The target was a protein from a bacteriophage, and the sequence used may represent just one of its domains. The site was a largely helical surface with a few contributions from loops, and the binder was a 124-residue nanobody (VHH).

Target sequence: MKRKPKYSESWRERAADLQIKIEAAILLAAAYPGDESWLYRTHNWVCEVAEGHAPEWWSDLDCEAVLPREEKRVHLFTEAQMMRGRSHKLVALSVTP

Starting nanobody: QVQLQESGGGLVQAGGSLRLSCAASGRTSDISGIGWFRQAPGKEREFVATVLTLGDVLVYADFVKGRFTLSRDNAKNMVYLQMNSLKPEDTAVYYCGALINRRERGESPEPIYWGQGTQVTVSS

Co-folded model of the target and the binder:
């Protein structure tokens, strides 16, 4: 019963990338005291956008207005946390079976 | 709902190696990432490394500098931390923590699920 989203696949992929960055930010922040509820709330709706399950009115224009802003917010938060714990670099590795 | 158990800690001489394991059980399909953290006496807990389920993305703290390697065995629901070239300043209790996947907008956050910890002691 799922309908086609009114926003592009490239925006879905970008939301999926943001989802990964938010998850990294949540785990990184778990080392330090603080209120990260905004990260969980942001993660929840970004997951819906990535899966094509955003509300019916959500369009390419909404993605363009919201996703880059949230990307920057998450990025700045992550940089601040890394300065507390010494910086690191995001890498992709293969999983050993 | 999700249980984590660390193992593999112990006493080792500087320059030595240890392999820590984090075994996950329960509703493991809900886990979106597992991280390693450590806490030495009198210090804040600090991030060590994490692996995210989506894309098999690995993140390491700067102090690791290639000495520690994460790996994952999906069939066994295990995450490993191979620690090489150990230094006395690596002495700490090491914890694994799991982030639970959230799918509904506006839900209250769920805390990180923590293991009990395993002691790593590196002697000079």
């Amino acid at each position: 019963m799922k309908r086609k989203p009114k926003y592009s696949e490239s925006w879905r992929e970008r939301a999926a990338d943001l989802q990964i960055k938010i998850e990294a930010a949540i785990l990184l922040a778990a080392a330090y005291p603080g209120d990260e509820s905004w990260l969980y709330r942001t993660h929840n709706w970004v997951c819906e956008v990535a899966e094509g399950h955003a509300p019916e009115w959500w369009s390419d224009l909404d993605c363009e207005a919201v996703l880059p802003r949230e990307e920057k917010r998450v990025h700045l938060f992550t940089e601040a946390q890394m300065m507390r714990g010494r910086s690191h670099k995001l890498v992709a590795l293969s999983v050993t079976p | 709902q999700v249980q984590l158990q660390e193992s593999g800690g112990g006493l080792v001489q500087a320059g030595g190696s240890l392999r820590l394991s984090c075994a996950a059980s329960g509703r493991t399909s809900d886990i979106s990432g597992i991280g390693w953290f450590r806490q030495a006496p009198g210090k804040e807990r600090e991030f060590v490394a994490t692996v995210l389920t989506l894309g098999d993305v690995l993140v390491y703290a700067d102090f690791v500098k290639g000495r520690f390697t994460l790996s994952r065995d999906n069939a066994k629901n295990m995450v490993y931390l191979q620690m090489n070239s150990l230094k006395p300043e690596d002495t700490a209790v090491y914890y694994c923590g799991a982030l639970i996947n959230r799918r509904e907008r506006g839900e209250s956050p769920e805390p990180i699920y923590w293991g009990q910890g395993t002691q790593v002691t590196v002697s000079s």

Residues are numbered sequentially along each chain, not by an antibody scheme. All structures and outcomes here, whether gains, losses or ties, are computational predictions rather than measurements. Each round was compared with the baseline, the best design up to that point. The starting nanobody could not be placed reliably on the target.

## Round 1: L52F and L99K

L52F put an aromatic ring into CDR2, and L99K put a positive charge into CDR3. With the baseline's position uncertain, neither leucine had known partners. The pair ranked worse and was dropped. The variant had no reliable placement either, so contacts offered no explanation, and the effects of the two substitutions could not be separated.

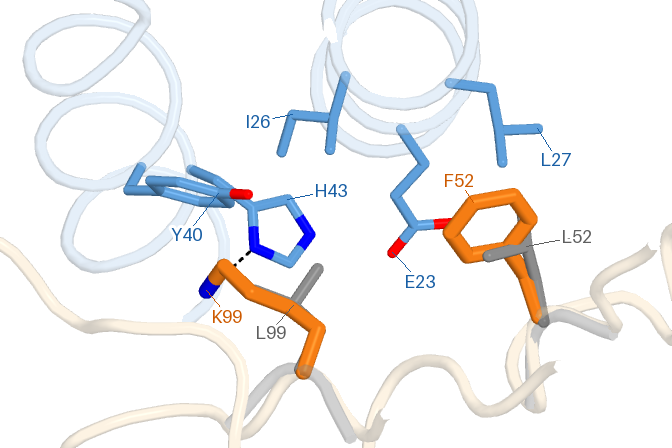
L99K and L52F near target E23, I26, L27, Y40 and H43, with the old binder laid onto the new pose (old side chains gray, new ones orange, target residues blue). Only one of the repeated predictions is pictured each time, with dashes for its possible hydrogen bonds; the text counts only contacts that most of the models share.

## Round 2: L58A

L58A trimmed a CDR2 leucine, also without established contacts, to a methyl group. Predicted binding was essentially unchanged, and the baseline stayed. The complex remained uncertain, so the tie said little about what this position could contribute.

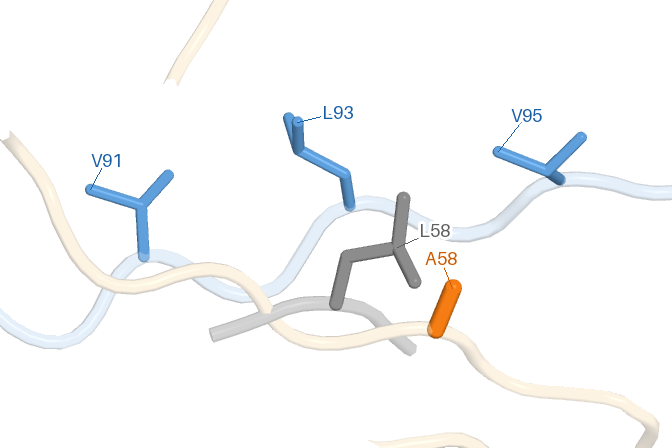
L58A with target V91, L93 and V95.

## Round 3: L99W

L99W replaced the CDR3 leucine, whose partners were still unknown, with the largest aromatic side chain. The calculation disfavored it, and leucine was kept. The extra hydrophobic surface did not settle the nanobody into a dependable position, leaving no structural account of the decline.

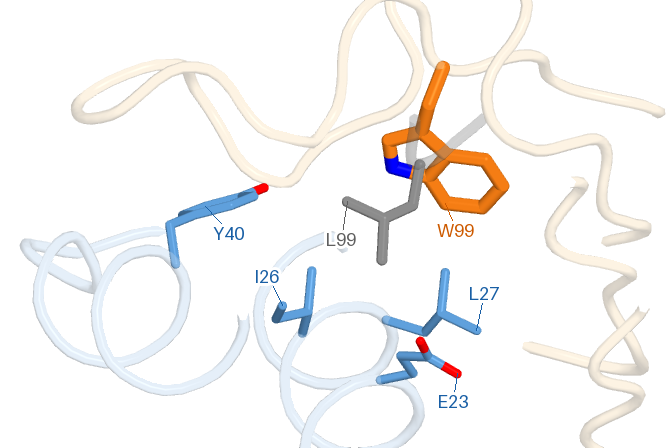
L99W with target E23, I26, L27 and Y40.

## Round 4: G35P and G97D

G35P in CDR1 and G97D at the start of CDR3 replaced two glycines that had no assignable contacts. Predicted affinity was lower, and neither was retained. The model again gave no trustworthy interface. Proline restricts the backbone and aspartate is costly to bury, so either might have disturbed the nanobody itself, though this round could not establish that.

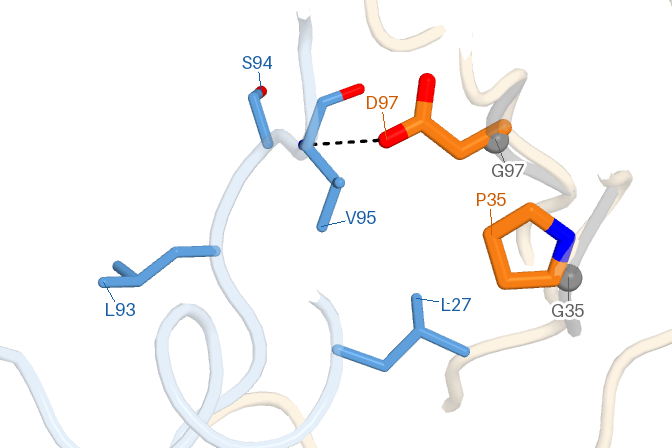
G97D and G35P with target L27, L93, S94 and V95, the old binder laid onto the new pose.

## Round 5: I112R

I112R exchanged a hydrophobic CDR3 residue, with no defined partner, for a long, positively charged one. The variant was expected to be a weaker binder and was set aside. Its location on the target was unresolved, and so was the reason for the loss.

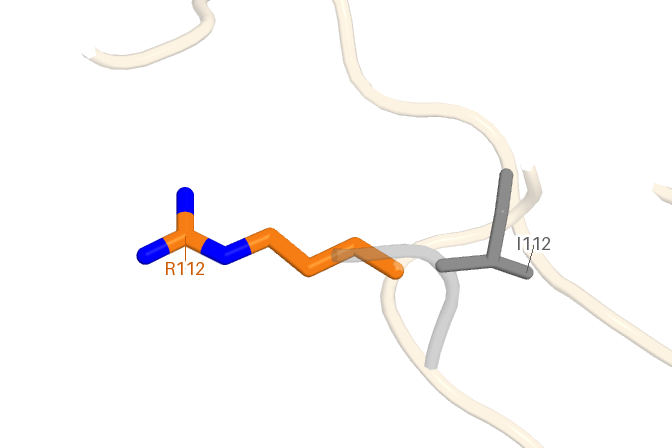
I112R, with the old binder laid onto the new pose and no target residue close enough to draw.

## Round 6: S32L

S32L swapped a small polar CDR1 residue, likewise without known contacts, for leucine. Predicted affinity was much higher, and this design became the baseline.

The nanobody now took up a well-defined position, with L32 lying against target E23. Glutamate is charged at its tip, but its methylene groups offer a surface for nonpolar contact. Leucine may have covered that surface better than serine and helped the neighboring loops settle, although this contact alone did not obviously explain so large a change.

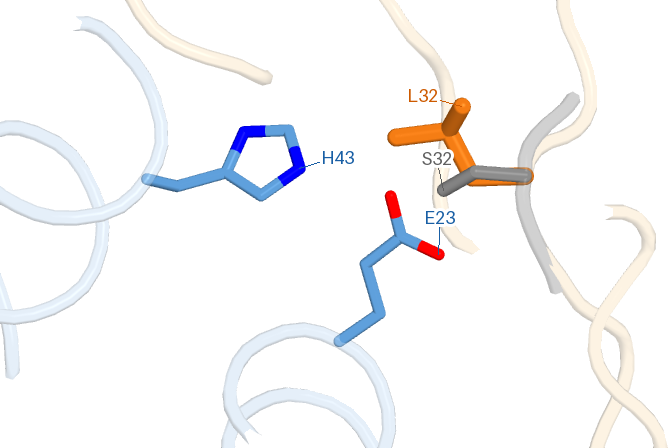
S32L with target E23 and H43.

## Round 7: L99F

L99F enlarged the CDR3 leucine, which in the new baseline rested against target E23, I26 and L27. The variant ranked far worse and was discarded. The model could no longer place the nanobody with confidence. A rigid, flat ring probably fitted this patch of helix poorly, which would also agree with the earlier result for tryptophan.

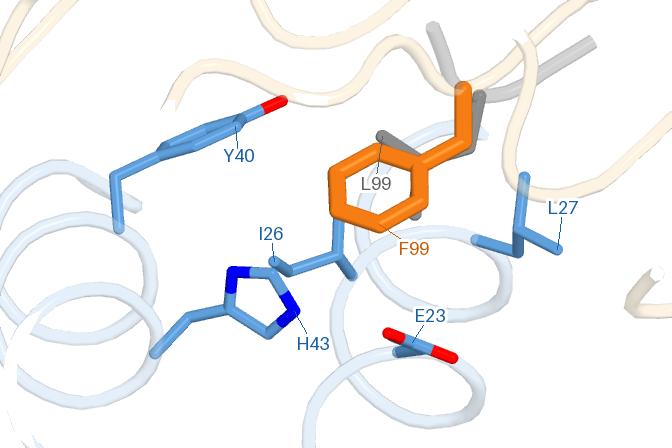
L99F with target E23, I26, L27, Y40 and H43.

## Round 8: L52I

L52I moved the branch point of a CDR2 side chain that touched target I20, E23 and A24. Predicted binding was improved, and the substitution joined S32L in the baseline.

I52 met the same target residues, while binder framework residue D62 gained a salt bridge to target R86. Isoleucine has the volume of leucine but branches closer to the backbone. That shape may have seated CDR2 more comfortably and brought the charged pair within reach.

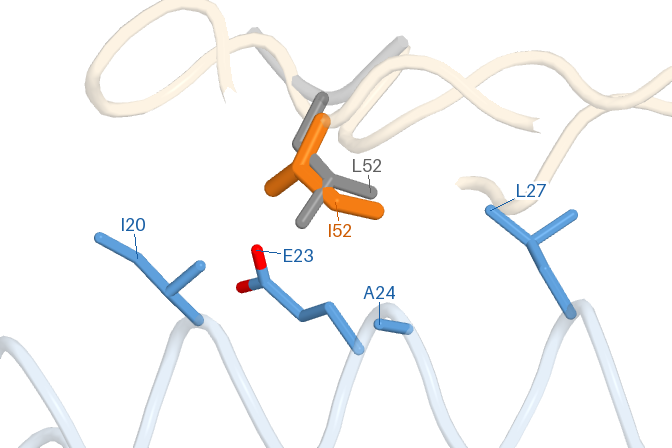
L52I with target I20, E23, A24 and L27.

## Round 9: L54F and R103L

L54F altered a CDR2 residue in contact with target Q19 and I20. R103L altered a CDR3 arginine that lay along target N44 and C47 and formed salt bridges with E48 and E51. Together they gave lower predicted affinity, and the baseline was unchanged.

F54 kept I20 but lost Q19, and L103 only grazed N44. Removing the charge pairs with nothing in return was a plausible cost, but the ring at position 54 could also have been responsible.

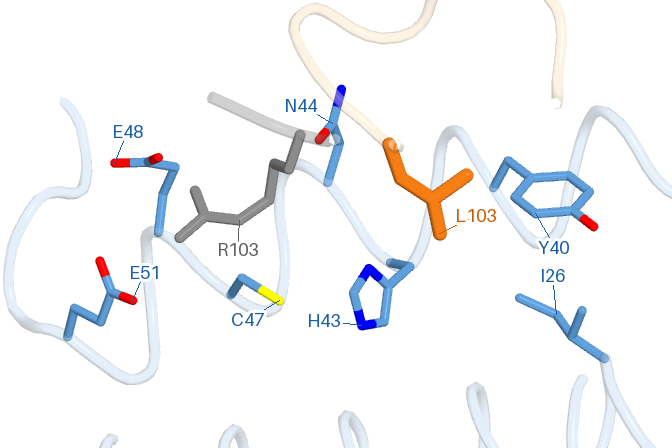
R103L with target I26, Y40, H43, N44, C47, E48 and E51.

## Round 10: G35S

G35S added a small side chain to a CDR1 glycine that just brushed target L27. This design ranked worse, so glycine stayed.

S35 made fuller contact with L27, and binder S108 and P109 picked up target Y40 and H43, respectively. However, binder F37 lost L27, R103 lost N44, and I112 lost A30. Glycine apparently left room for target L27 to sit close, and even serine may have displaced the surrounding contacts.

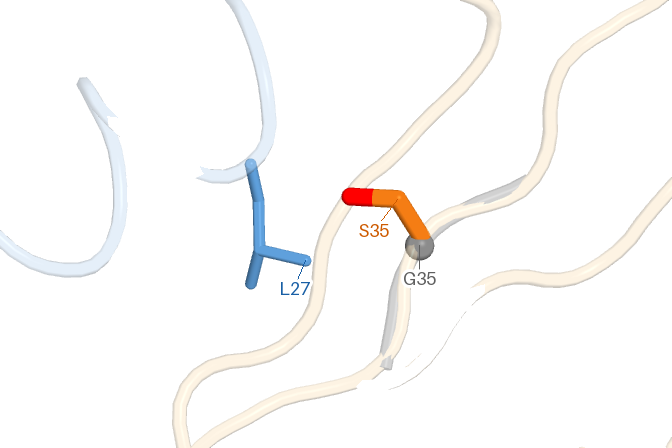
G35S with target L27.

## Round 11: L99A

L99A shortened the CDR3 side chain that contacted target E23, I26 and L27. Predicted binding was sharply reduced, and leucine was retained. The defined binding arrangement disappeared, presumably because alanine could not reach across the patch. With smaller and larger replacements both disfavored, the position seemed to need the shape of leucine as well as its hydrophobicity.

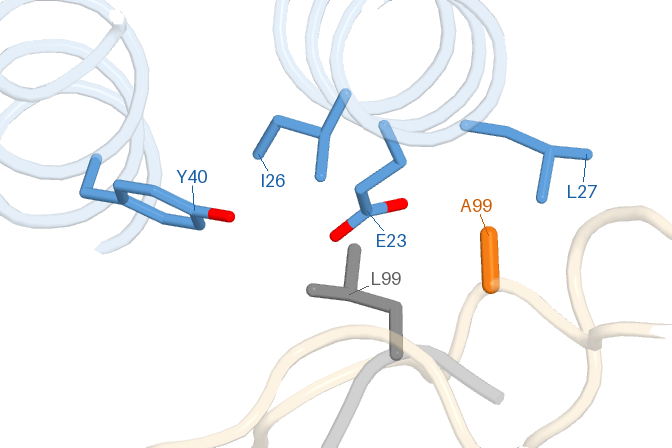
L99A with target E23, I26, L27 and Y40.

## Round 12: I52W

I52W placed an indole ring where the CDR2 isoleucine met target I20, E23 and A24. The calculation strongly disfavored the substitution, and it was not kept. No dependable complex emerged. The space over the small A24 side chain probably accommodated leucine or isoleucine but not tryptophan. Phenylalanine had also been part of a disfavored design in round 1, though it was not tested alone.

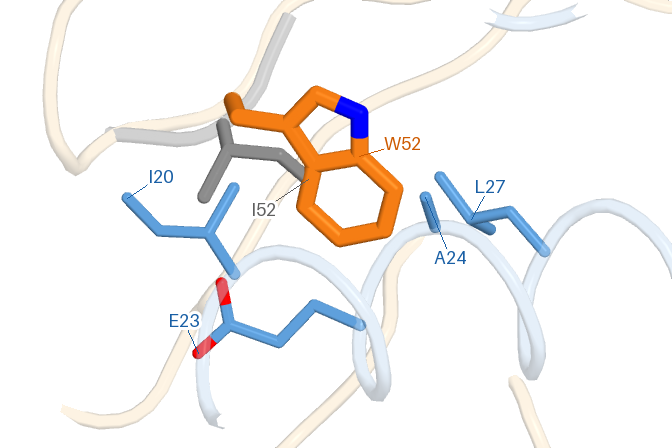
I52W with target I20, E23, A24 and L27.

## Round 13: L32H and P109V

L32H changed the CDR1 leucine beside target E23, and P109V changed a CDR3 proline resting on target Y40. The variant was expected to be a weaker binder than the baseline and was dropped.

H32 stayed against E23 and hydrogen-bonded to it, while V109 touched both Y40 and H43. The nanobody shifted on the target, with its R103 leaving N44 and gaining nonpolar contact with E48. The new hydrogen bond may not have repaid the cost of burying polar groups, or the loop may have missed the rigidity of proline.

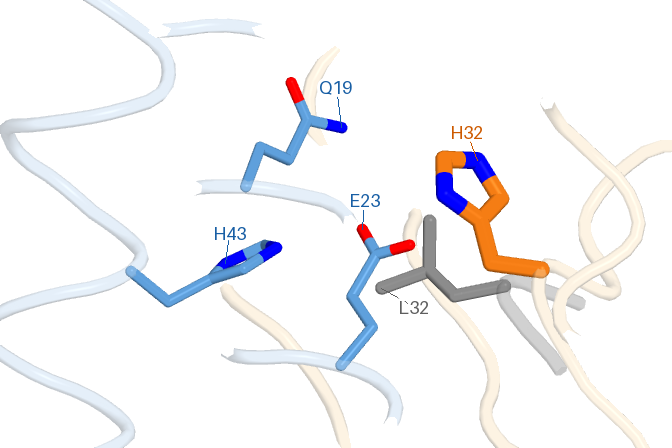
L32H with target Q19, E23 and H43.

## Round 14: L32V and P109I

L32V and P109I put beta-branched aliphatic residues at the same positions, where leucine touched target E23 and proline touched Y40. Predicted affinity was lower, and the baseline held.

V32 still met E23, and I109 spread over target I26, Y40 and H43, but binder R103 again lost N44. Broader contact at position 109 did not make the pair better. Both this round and the previous one removed L32 and P109 together, so neither showed which residue mattered more.

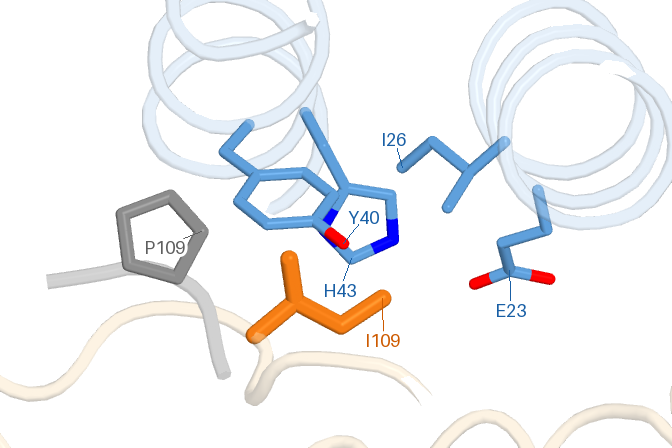
P109I with target E23, I26, Y40 and H43, the old binder laid onto the new pose.

## Round 15: N101R and S108G

N101R and S108G changed two CDR3 residues, neither of which had a persistent contact with the target. The combination ranked better, and both were carried into the baseline.

R101 still had no stable partner, but the backbone of G108 hydrogen-bonded to target N44, and binder P109 gained H43. Meanwhile binder R103 gave up N44, C47 and its salt bridge to E48, so those contacts were dispensable in this context. Glycine may have let the loop bend its backbone toward N44, but an indirect effect of R101 could not be excluded.

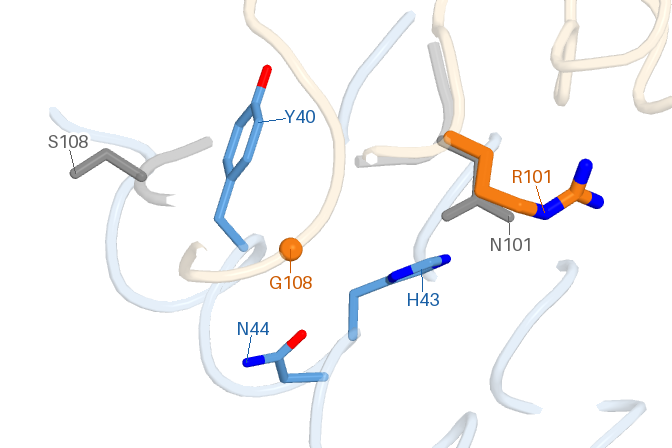
S108G and N101R with target Y40, H43 and N44, the old binder laid onto the new pose.

## Round 16: G35M

G35M introduced a long hydrophobic side chain at the CDR1 glycine that lightly touched target L27. Predicted affinity was far lower, and glycine was kept. The nanobody lost its well-defined placement. Crowding was the likely cause, since serine had already been disfavored here and the much larger methionine fared worse still.

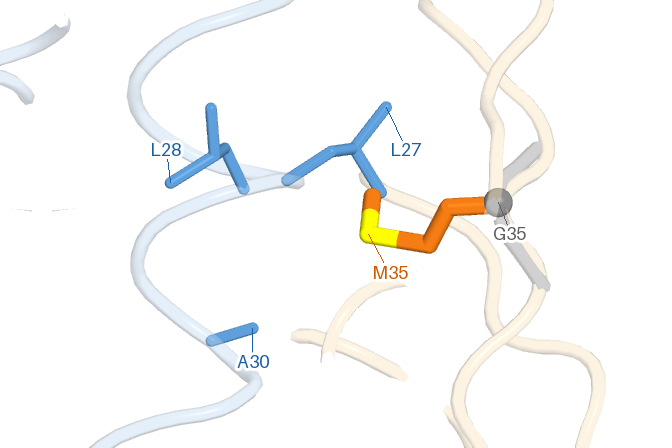
G35M with target L27, L28 and A30, the variant laid onto the earlier design's pose.

## Round 17: I34V

I34V removed one carbon from a CDR1 residue in marginal contact with target L27. Predicted binding was about the same, and the baseline kept isoleucine. V34 skimmed L27 just as lightly, suggesting that the extra carbon contributed little to the interface.

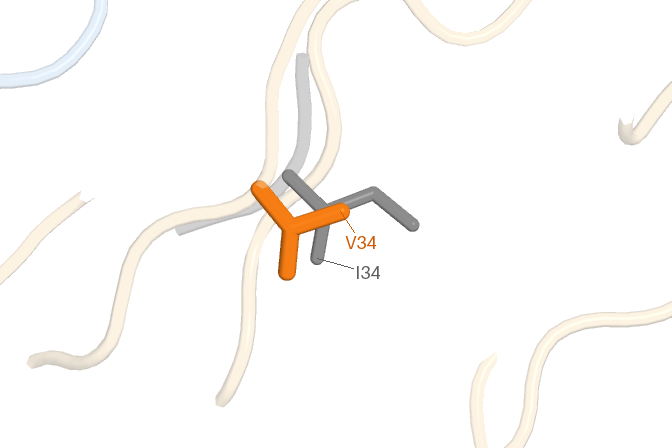
I34V, with no target residue close enough to draw.

## The final design and what the predictions favored

The best design carried S32L, L52I, N101R and S108G. It ranked far better than the starting nanobody and had a confidently modelled interface.

Final nanobody: QVQLQESGGGLVQAGGSLRLSCAASGRTSDILGIGWFRQAPGKEREFVATVITLGDVLVYADFVKGRFTLSRDNAKNMVYLQMNSLKPEDTAVYYCGALIRRRERGEGPEPIYWGQGTQVTVSS

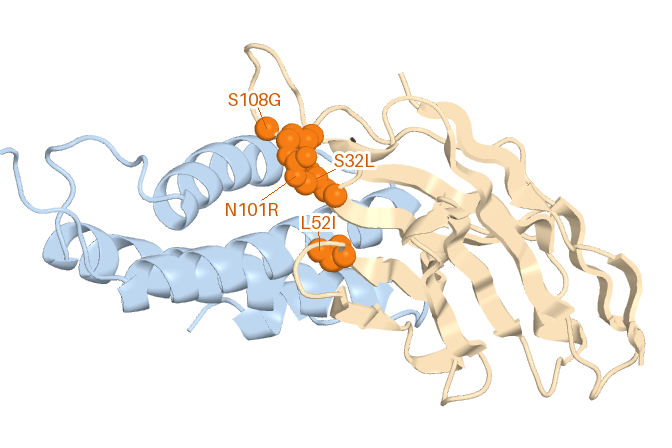
The whole final complex, with the target pale blue, the binder pale orange and the side chains that differ from the start as orange spheres.

The predictions favored medium-sized aliphatic side chains fitted closely to the target helix running through I20 to A31. Binder L99 covered E23, I26 and L27, I52 covered I20, E23 and A24, and L32, the largest step forward, lay against E23. Binder L54 and V57 added contact with I20, and T50 and I112 with L27. The nanobody framework extended this surface: F37 met L27, A30 and A31, F47 met L28 and M82, R45 met A31, and W114 met A30. Those framework residues were never varied, so their importance was inferred only from the model.

Polar contacts lay around this hydrophobic center. Binder D62 paired with target R86, and the backbones of G106 and G108 hydrogen-bonded to N44, while P109 rested on Y40 and H43. The calculation favored G108 together with R101, and kept L32 and P109 over both pairs of replacements.

The clearest things to avoid were aromatic rings or alanine at binder position 99, tryptophan at 52, and a side chain at 35, where glycine appeared to leave room for target L27. An added hydrogen bond or a wider contact did not guarantee higher predicted affinity. Substitutions had to be judged by how the whole interface responded.